Mutations in a minibinder modelled against a Caldisericum exile methyltransferase

The target is a methyltransferase from Caldisericum exile.

Target sequence: MRIVSGKFKGMEIISPPRNLELRPTSDRVREAIFDVIRFDITDKVFLDLFAGSGAVGIEAVSEGAKFVYFVENNKKAVDVIKKNIAKFGIREQCKILVRDVFKFLSDPQLEREVDFIFLDPPYKTHFASETLETLKNSSIVKKGSIIIAEHSEEEFLSEAYVGKVLLSKFKEKRYGKIVVSYFIRA

Starting binder sequence: DEDKEILEELKELILELFYIIVKLAVKIEKSTDEEKRKKTRKQLKSFIKLLEVAIDLYIKVAAKVDEDDDDDDDNKETMELFKEKLKSAKEYLQ

The predicted pose of the binder on its target:
């Protein structure tokens, strides 16, 4: 698994010793995601929900993001994220939140406003839809925030989520059995 | 079916128009330059008009697509979501 573009292009990302995530985001899917957001991510704040090894959040820094929050509650995955942060020398641009995602979202206390939110929950959990149902009422989603959901083709996501705010899908891309859906907070 | 293809293209256009409208609204909110705000507000009004036309056309084409009642329920939900987008977009002009 390697950084595909930006200032760390070609550098190897440290993976967990065992495949506990079952299916990490492929380098191709990660490249395609950043092709969509590359021109908007410079100097922005990125939130990597269900962070795993931190590959997507580290790619965001490589592409010019100012700061990345990683949310991950698995201790082995947190240790891998820490090793990668040290390897890439980005400690001052990152913060790891060792929390369950839904507990974090119920009372988010962040020092920085978040511009991009990425979610890649465990396969076959319907957590992508549940996360969007939670985010539509969350204070961390500001007007213009972009939410990126990687999910199985079997998990149908609505065209919009209407709560305290409106989350509106504006793009959807399919990569075999994987779908990436893009929402903007209105 | 050609009408179903038109519905999918209109859906994609509606989603992209709404994305542009939100980006323009954020730009207006963050700008302190009154001349830039005026230009951006004019663009915003134009895109809201386009969104409204695209949604009206979607409704007309969807009405031509004769399907079972189950298909009607799916189109009605989509139309309600599009009407909500238009309502939200028009509020940016307030």
């Amino acid at each position: 698994m390697r950084i595909v573009s930006g200032k760390f292009k070609g550098m190897e990302i440290i993976s967990p010793p065992r495949n506990l995530e079952l299916r990490p985001t492929s380098d191709r899917v990660r490249e395609a995601i950043f092709d969509v957001i590359r021109f908007d991510i410079t100097d922005k704040v990125f939130l990597d929900l269900f962070a795993g090894s931190g590959a997507v959040g580290i790619e965001a820094v490589s592409e010019g993001a100012k700061f990345v929050y990683f949310v991950e509650n698995n201790k082995k995955a947190v240790d891998v994220i820490k090793k990668n942060i040290a390897k890439f020398g980005i400690r001052e641009q990152c913060k790891i939140l060792v929390r369950d995602v839904f507990k974090f979202l119920s009372d988010p206390q962040l020092e920085r406003e978040v511009d991009f939110i990425f979610l890649d929950p465990p396969y076959k959990t319907h957590f992508a839809s549940e996360t969007l149902e939670t985010l539509k009422n969350s204070s961390i989603v500001k007007k213009g925030s972009i939410i990126i959901a990687e999910h199985s083709e079997e998990e149908f996501l609505s065209e919009a989520y209407v709560g305290k705010v409106l989350l509106s899908k504006f793009k959807e891309k399919r990569y075999g059995k994987i779908v990436v859906s893009y929402f903007i907070r209105a | 079916d050609e009408d179903k293809e038109i519905l999918e293209e209109l859906k994609e256009l509606i989603l992209e128009l709404f994305y542009i409208i939100v980006k323009l609204a954020v730009k207006i909110e963050k700008s302190t330059d009154e001349e830039k705000r005026k230009k951006t507000r004019k663009q915003l009004k134009s895109f809201i008009k386009l969104l409204e036309v695209a949604i009206d056309l979607y409704i007309k084409v969807a009405a031509k697509v004769d399907e079972d009642d189950d298909d009607d329920d799916d189109n009605k939900e989509t139309m309600e979501l599009f009407k909500e987008k238009l309502k939200s977009a028009k509020e940016y002009l307030q």

All structures and effects on binding described here are computed predictions, and none has been measured.

In round 1, the model suggests that p.Val22Arg leaves affinity for the target far lower than before. Val22, in the binder's first helix, rests against target Ile184 and Ala186, and with arginine there the binder has no reliable placement. A long, charged side chain probably cannot fit where a small nonpolar one sits. The starting design is retained.

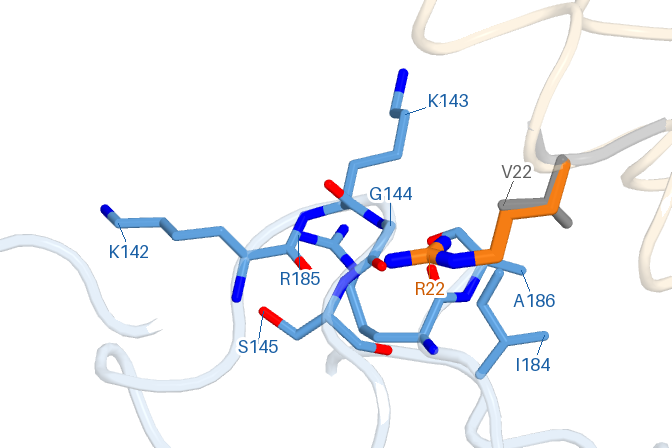
p.Val22Arg is laid onto the earlier design's pose near target Lys143, Ile184 and Ala186, with the old side chain gray, the new one orange and target residues blue. Only one of the repeated predictions is pictured each time, with dashes for its possible hydrogen bonds; the description keeps to bonds found in a majority of the models.

In round 2, p.Ser88Lys is a predicted gain for binding. Ser88, in the binder's third helix, only grazes target Leu166 and Ala186, whereas lysine lies against Ala186. Its longer hydrocarbon stem probably spans a gap that serine leaves open. This variant becomes the best design so far.

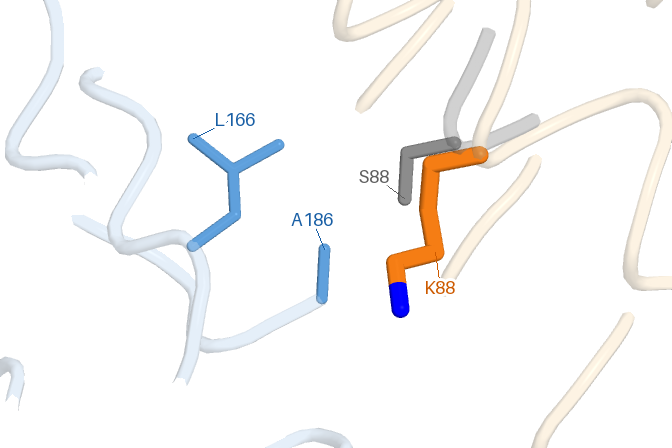
p.Ser88Lys is shown with target Leu166 and Ala186.

In round 3, adding p.Glu29Arg to the binder is expected to make binding much weaker. Glu29, in the first helix, lies along target Lys143 and forms a salt bridge with it. The arginine variant yields no credible complex, most likely because an attraction gives way to repulsion between positive charges. The mutation is dropped.

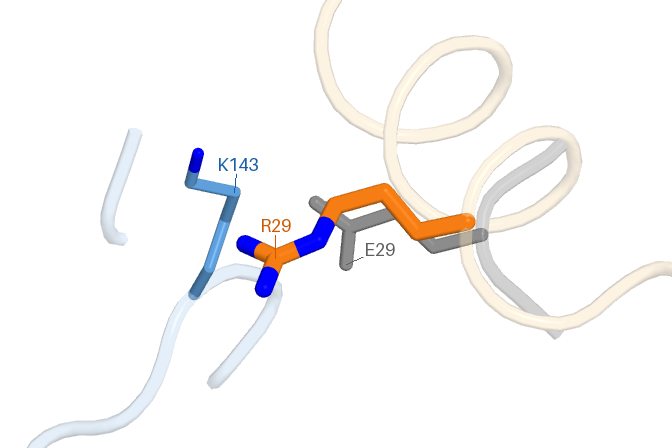
p.Glu29Arg is shown with target Lys143.

In round 4, the model suggests that p.Phe18Lys + p.Lys85Arg leaves affinity far below that of the best design so far. Binder Phe18 covers target Leu166, Ser168 and Ala186, while Lys85, in the third helix, hydrogen-bonds to Ser168. The double mutant cannot be placed with confidence. Putting a charge on the largely nonpolar patch under residue 18 is a plausible cause, but this round cannot separate the two mutations. Neither is kept.

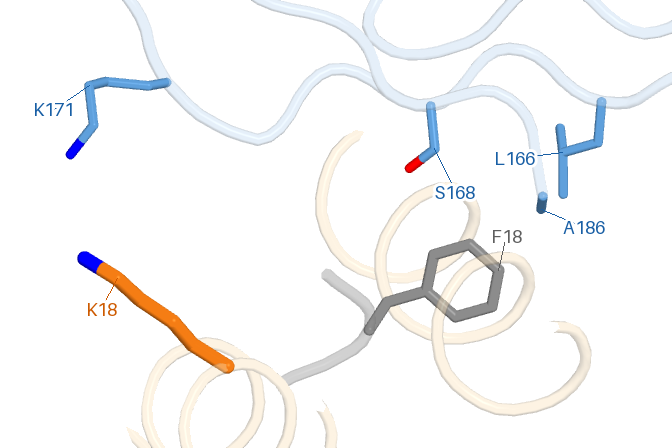
p.Phe18Lys is laid onto the earlier design's pose beside target Leu166, Ser168, Lys171 and Ala186.

In round 5, p.Phe18Ile is a large predicted loss for binding. The ring that covered target Leu166, Ser168 and Ala186 is gone, and the model finds no dependable binding mode. Isoleucine is also hydrophobic, so nonpolar character alone is not enough here. Its shorter reach, or its branch next to the backbone, may suit the space poorly. Phe18 is retained.

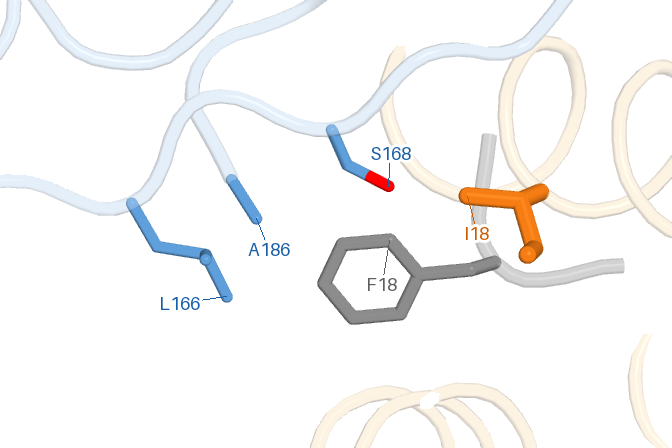
p.Phe18Ile is shown with target Leu166, Ser168 and Ala186.

In round 6, adding p.Lys85Arg + p.Tyr92Trp is expected to make binding weaker. Arg85 keeps the hydrogen bond to target Ser168. Trp92, near the end of the third helix, meets target Lys143 as tyrosine did and also reaches Ala186, while binder Lys23 loses touch with target Ile184. The bulkier side chains may shift the binder slightly, though neither can be singled out, and both are discarded. Since Arg85 is compatible with a bound complex here, Lys18 is the likelier source of trouble in round 4.

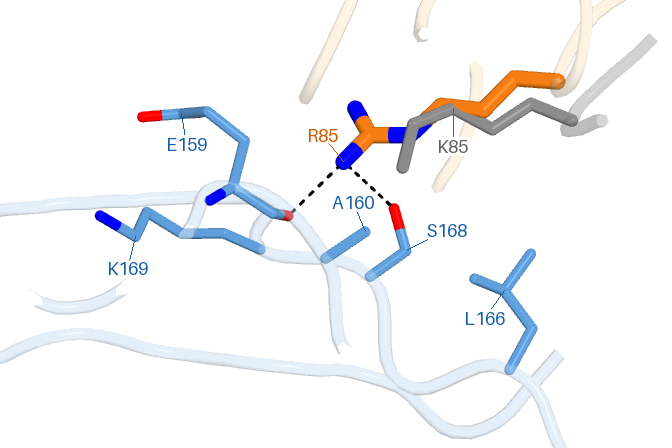
p.Lys85Arg is shown with target Glu159, Ser168 and Lys169.

In round 7, the model suggests that p.Tyr19Phe leaves affinity lower than before. Both rings, projecting from the first helix, sit against target Phe170 and Ile184, and binder Lys88 even gains contact with target Leu166. These contacts do not explain the decline. The only chemical difference is the tyrosine hydroxyl, which may be useful so close to target Asp40. Tyr19 stays.

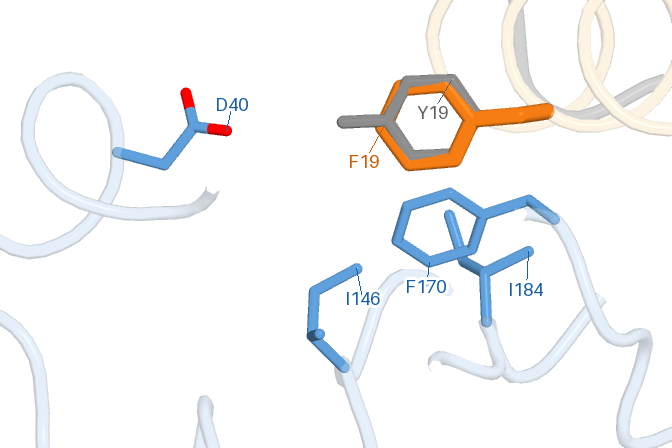
p.Tyr19Phe is shown with target Asp40, Ile146, Phe170 and Ile184.

In round 8, p.Val26Ile is predicted to be roughly binding-neutral. Either side chain at this first-helix position leans on target Lys143, so the extra carbon finds no new partner. Binder Lys23 again loses contact with target Ile184, which suggests that this contact matters little by itself. The best design so far keeps Val26.

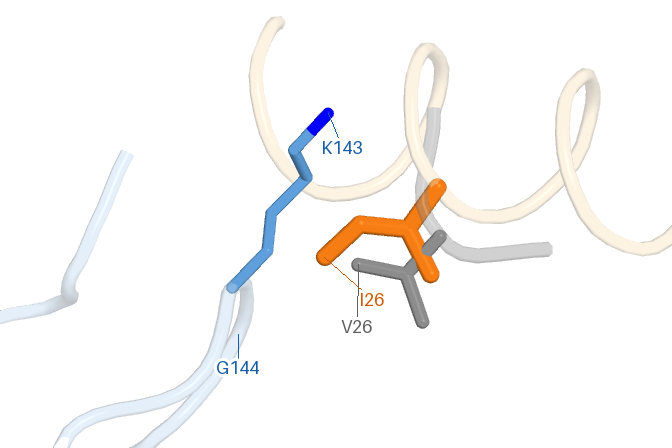
p.Val26Ile is shown with target Lys143 and Gly144.

In round 9, adding p.Tyr19Met is expected to make binding weaker. Methionine preserves the contacts with target Phe170 and Ile184, and a salt bridge appears between binder Glu16 and target Lys171, yet these do not compensate. Like phenylalanine, methionine offers nonpolar surface without a hydroxyl, which again points to a role for that group. The mutation is not carried forward.

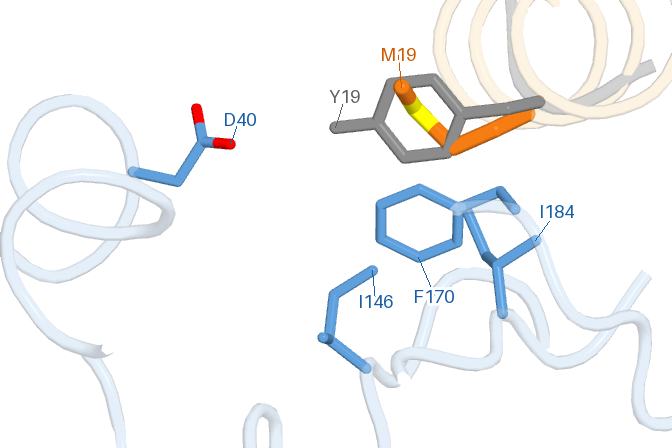
p.Tyr19Met is shown with target Asp40, Ile146, Phe170 and Ile184.

In round 10, the model suggests that p.Phe18Met leaves affinity higher than before. Methionine only brushes target Leu166, Ser168 and Ala186, where phenylalanine lay firmly, but binder Lys88 now reaches Leu166. A slim, flexible side chain may let the helices settle more favorably while keeping the reach that isoleucine lacks and avoiding the charge of lysine. Met18 joins Lys88 in the best design so far. In this complex, binder Tyr19 hydrogen-bonds to target Asp40, which supports the proposed role of its hydroxyl.

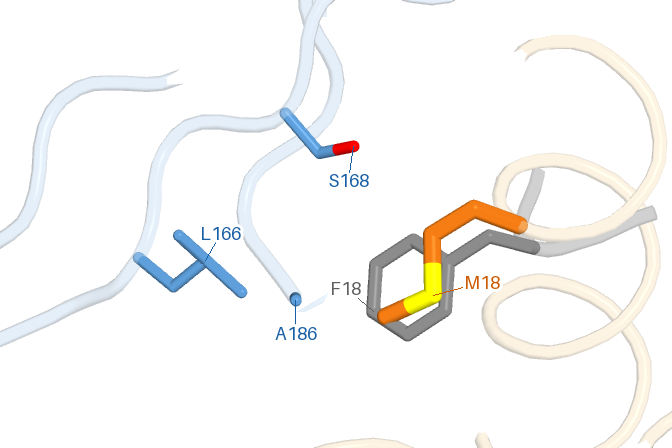
p.Phe18Met is shown with target Leu166, Ser168 and Ala186.

In round 11, p.Tyr19Met + p.Lys85Asn is a large predicted loss for binding. Before the change, Tyr19 bonds to target Asp40 and rests on Phe170 and Ile184, while Lys85 hydrogen-bonds to target Ser168 and the backbone of Glu159 and Lys169. Afterwards, no convincing complex emerges. Met19 was already unfavorable alone, and the short, polar asparagine may add to the damage, but its share is not isolated. Both mutations are dropped.

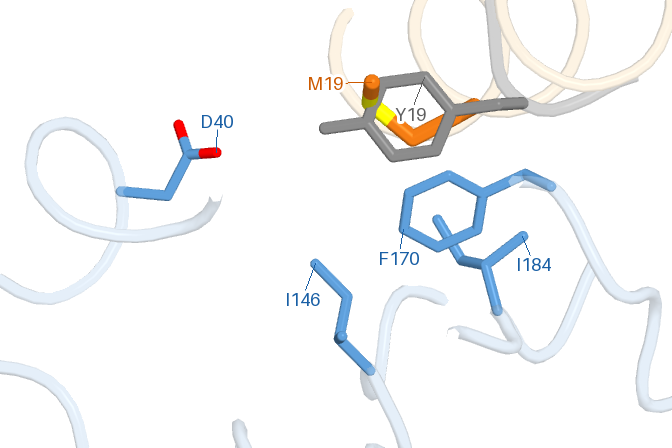
p.Tyr19Met is shown with target Asp40, Ile146, Phe170 and Ile184.

In round 12, adding p.Lys23Asn is expected to make binding much weaker. Lys23, in the first helix, forms a salt bridge with target Asp40 and lies against Ile184. The shorter, neutral asparagine loses the salt bridge and scarcely reaches Ile184. Because the Ile184 contact was lost at little cost in round 8, the charge pair is probably what matters. Lys23 is retained.

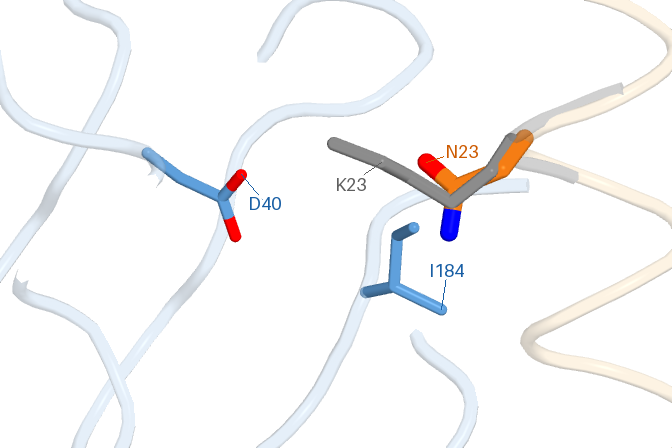
p.Lys23Asn is shown with target Asp40 and Ile184.

In round 13, the model suggests that p.Tyr19Leu + p.Lys88Met leaves affinity far lower than before. The binder has no well-defined position on the target. Leucine cannot reproduce the hydrogen bond from Tyr19 to target Asp40 and has no ring to set against Phe170 and Ile184. Methionine removes the charge from the side chain lying on target Leu166 and Ala186. The change at 19 fits the earlier losses there, but Met88 may also contribute, and neither is kept.

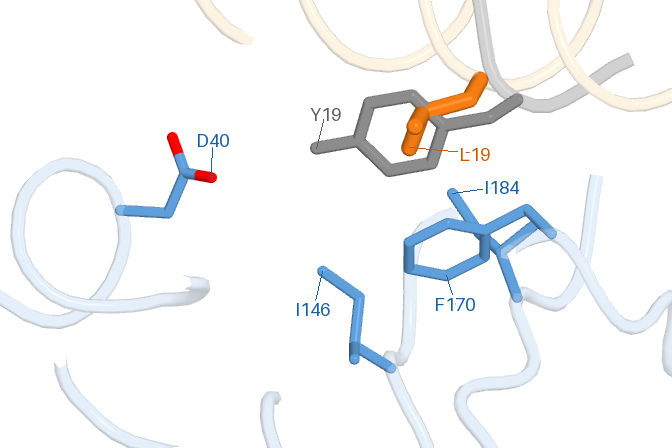
p.Tyr19Leu is shown with target Asp40, Ile146, Phe170 and Ile184.

In round 14, p.Glu84Leu is predicted to be about neutral for binding. Glutamate and leucine at this third-helix position both touch target Val162. A nonpolar partner might seem better suited to valine, but the glutamate stem apparently serves about as well. Glu84 remains in the best design so far.

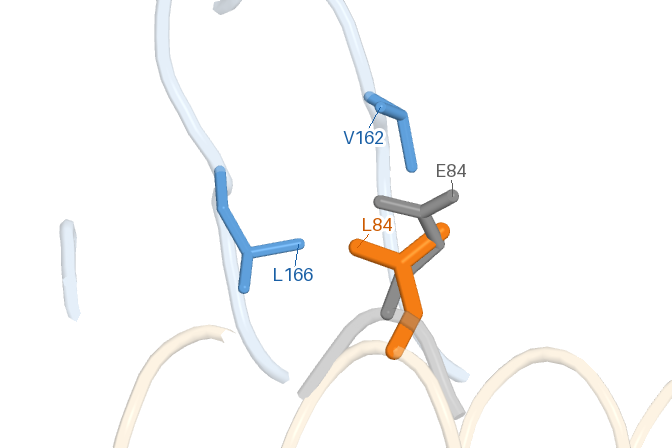
p.Glu84Leu is shown with target Val162 and Leu166.

In round 15, adding p.Leu15Val is expected to make binding much weaker. Leu15, in the first helix, contacts target Lys169 and Phe170, whereas valine retains only Phe170. That difference is modest for so large an effect and may not be the cause. Valine's branch next to the backbone could instead fit awkwardly between the helix and the target strand. The mutation is discarded.

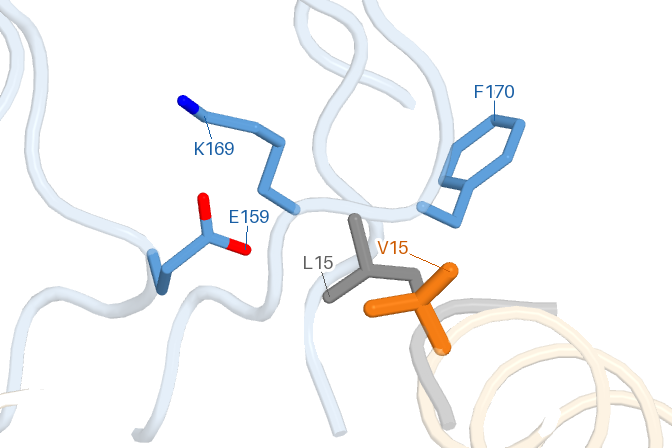
p.Leu15Val is shown with target Glu159, Lys169 and Phe170.

In round 16, the model suggests that p.Lys85Ile leaves affinity higher than before. Isoleucine gives up the hydrogen bonds to target Ser168 and the backbone of Glu159 and Lys169, and settles against Leu166 instead. Nonpolar packing seems to be worth more here than bonds that require a charged group to shed water. This would also fit the lack of benefit from the pairs containing arginine or asparagine at 85. Ile85 is carried forward with Met18 and Lys88.

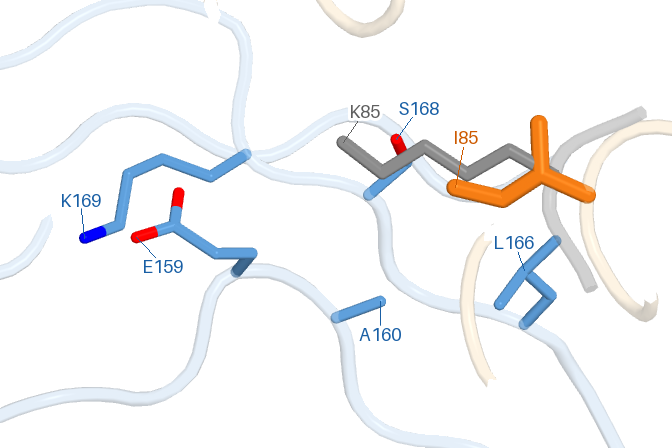
p.Lys85Ile is shown with target Glu159, Ala160, Leu166, Ser168 and Lys169.

In round 17, p.Leu15Gly + p.Tyr92Leu is a predicted gain for binding. Leu15 was resting on target Lys169, and glycine makes only faint contact with Lys169 and Phe170. Leu92 takes over the contact of tyrosine with target Lys143. Elsewhere, binder Phe82 meets target Glu159 and Ile85 reaches Ala160, while the salt bridge from binder Lys11 to Glu159 disappears. The smaller side chains may allow a closer approach, which would fit valine's problem at 15 being one of shape rather than lost contact. Neither mutation can be credited alone, and both are kept.

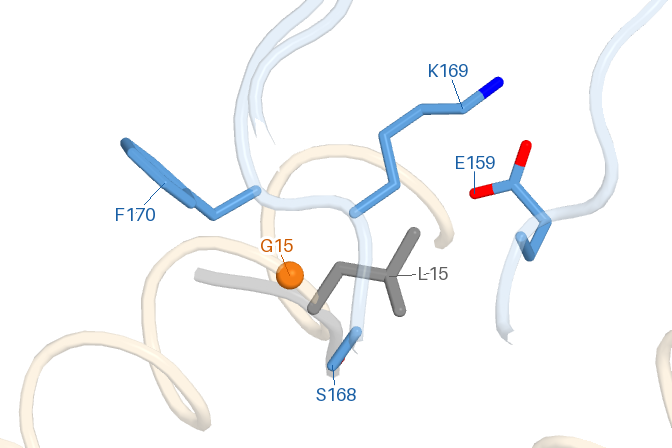
p.Leu15Gly is shown with target Glu159, Ser168, Lys169 and Phe170.

The best design overall carries p.Leu15Gly + p.Phe18Met + p.Lys85Ile + p.Ser88Lys + p.Tyr92Leu. Its interface is modelled with confidence, and its predicted binding is far better than that of the starting design.

Final binder sequence: DEDKEILEELKELIGELMYIIVKLAVKIEKSTDEEKRKKTRKQLKSFIKLLEVAIDLYIKVAAKVDEDDDDDDDNKETMELFKEILKKAKELLQ

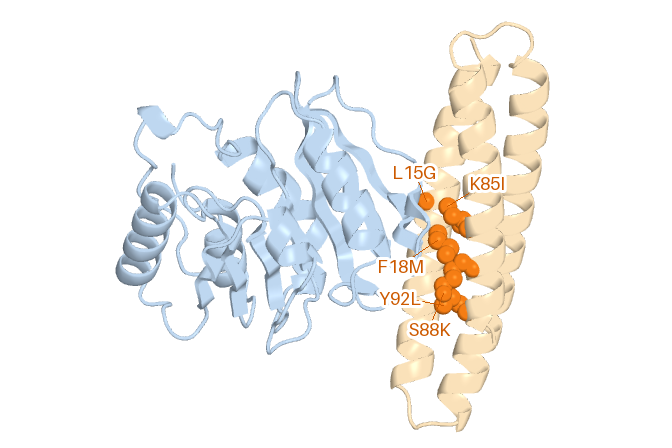
The whole final complex is shown with the target pale blue, the binder pale orange and the side chains that differ from the start as orange spheres.

Against this target, the predictions favor a first helix that sets nonpolar side chains on the strand residues around Phe170 and Ile184, flanked by complementary charges. Binder position 19 does best as tyrosine, with its ring on target Phe170 and Ile184 and its hydroxyl bonded to Asp40. Position 22 suits a small hydrophobic residue against target Ile184 and Ala186. Position 23 calls for a long, positive side chain to pair with target Asp40, and position 29 for an acidic one to pair with Lys143. Flexible methionine is preferred at 18.

On the third helix, the predictions favor hydrophobic isoleucine at 85, against target Ala160 and Leu166, and the long stem of lysine at 88, against Leu166 and Ala186. Glycine at 15 and leucine at 92 are supported only as a pair, while positions 26 and 84 tolerate the nonpolar replacements tried. The changes to avoid are a positive charge at 22, 29 or probably 18, isoleucine at 18, valine at 15, a short neutral residue at 23 and loss of the tyrosine at 19. Additional contacts do not reliably improve predicted binding, and side-chain shape and charge appear to count for more.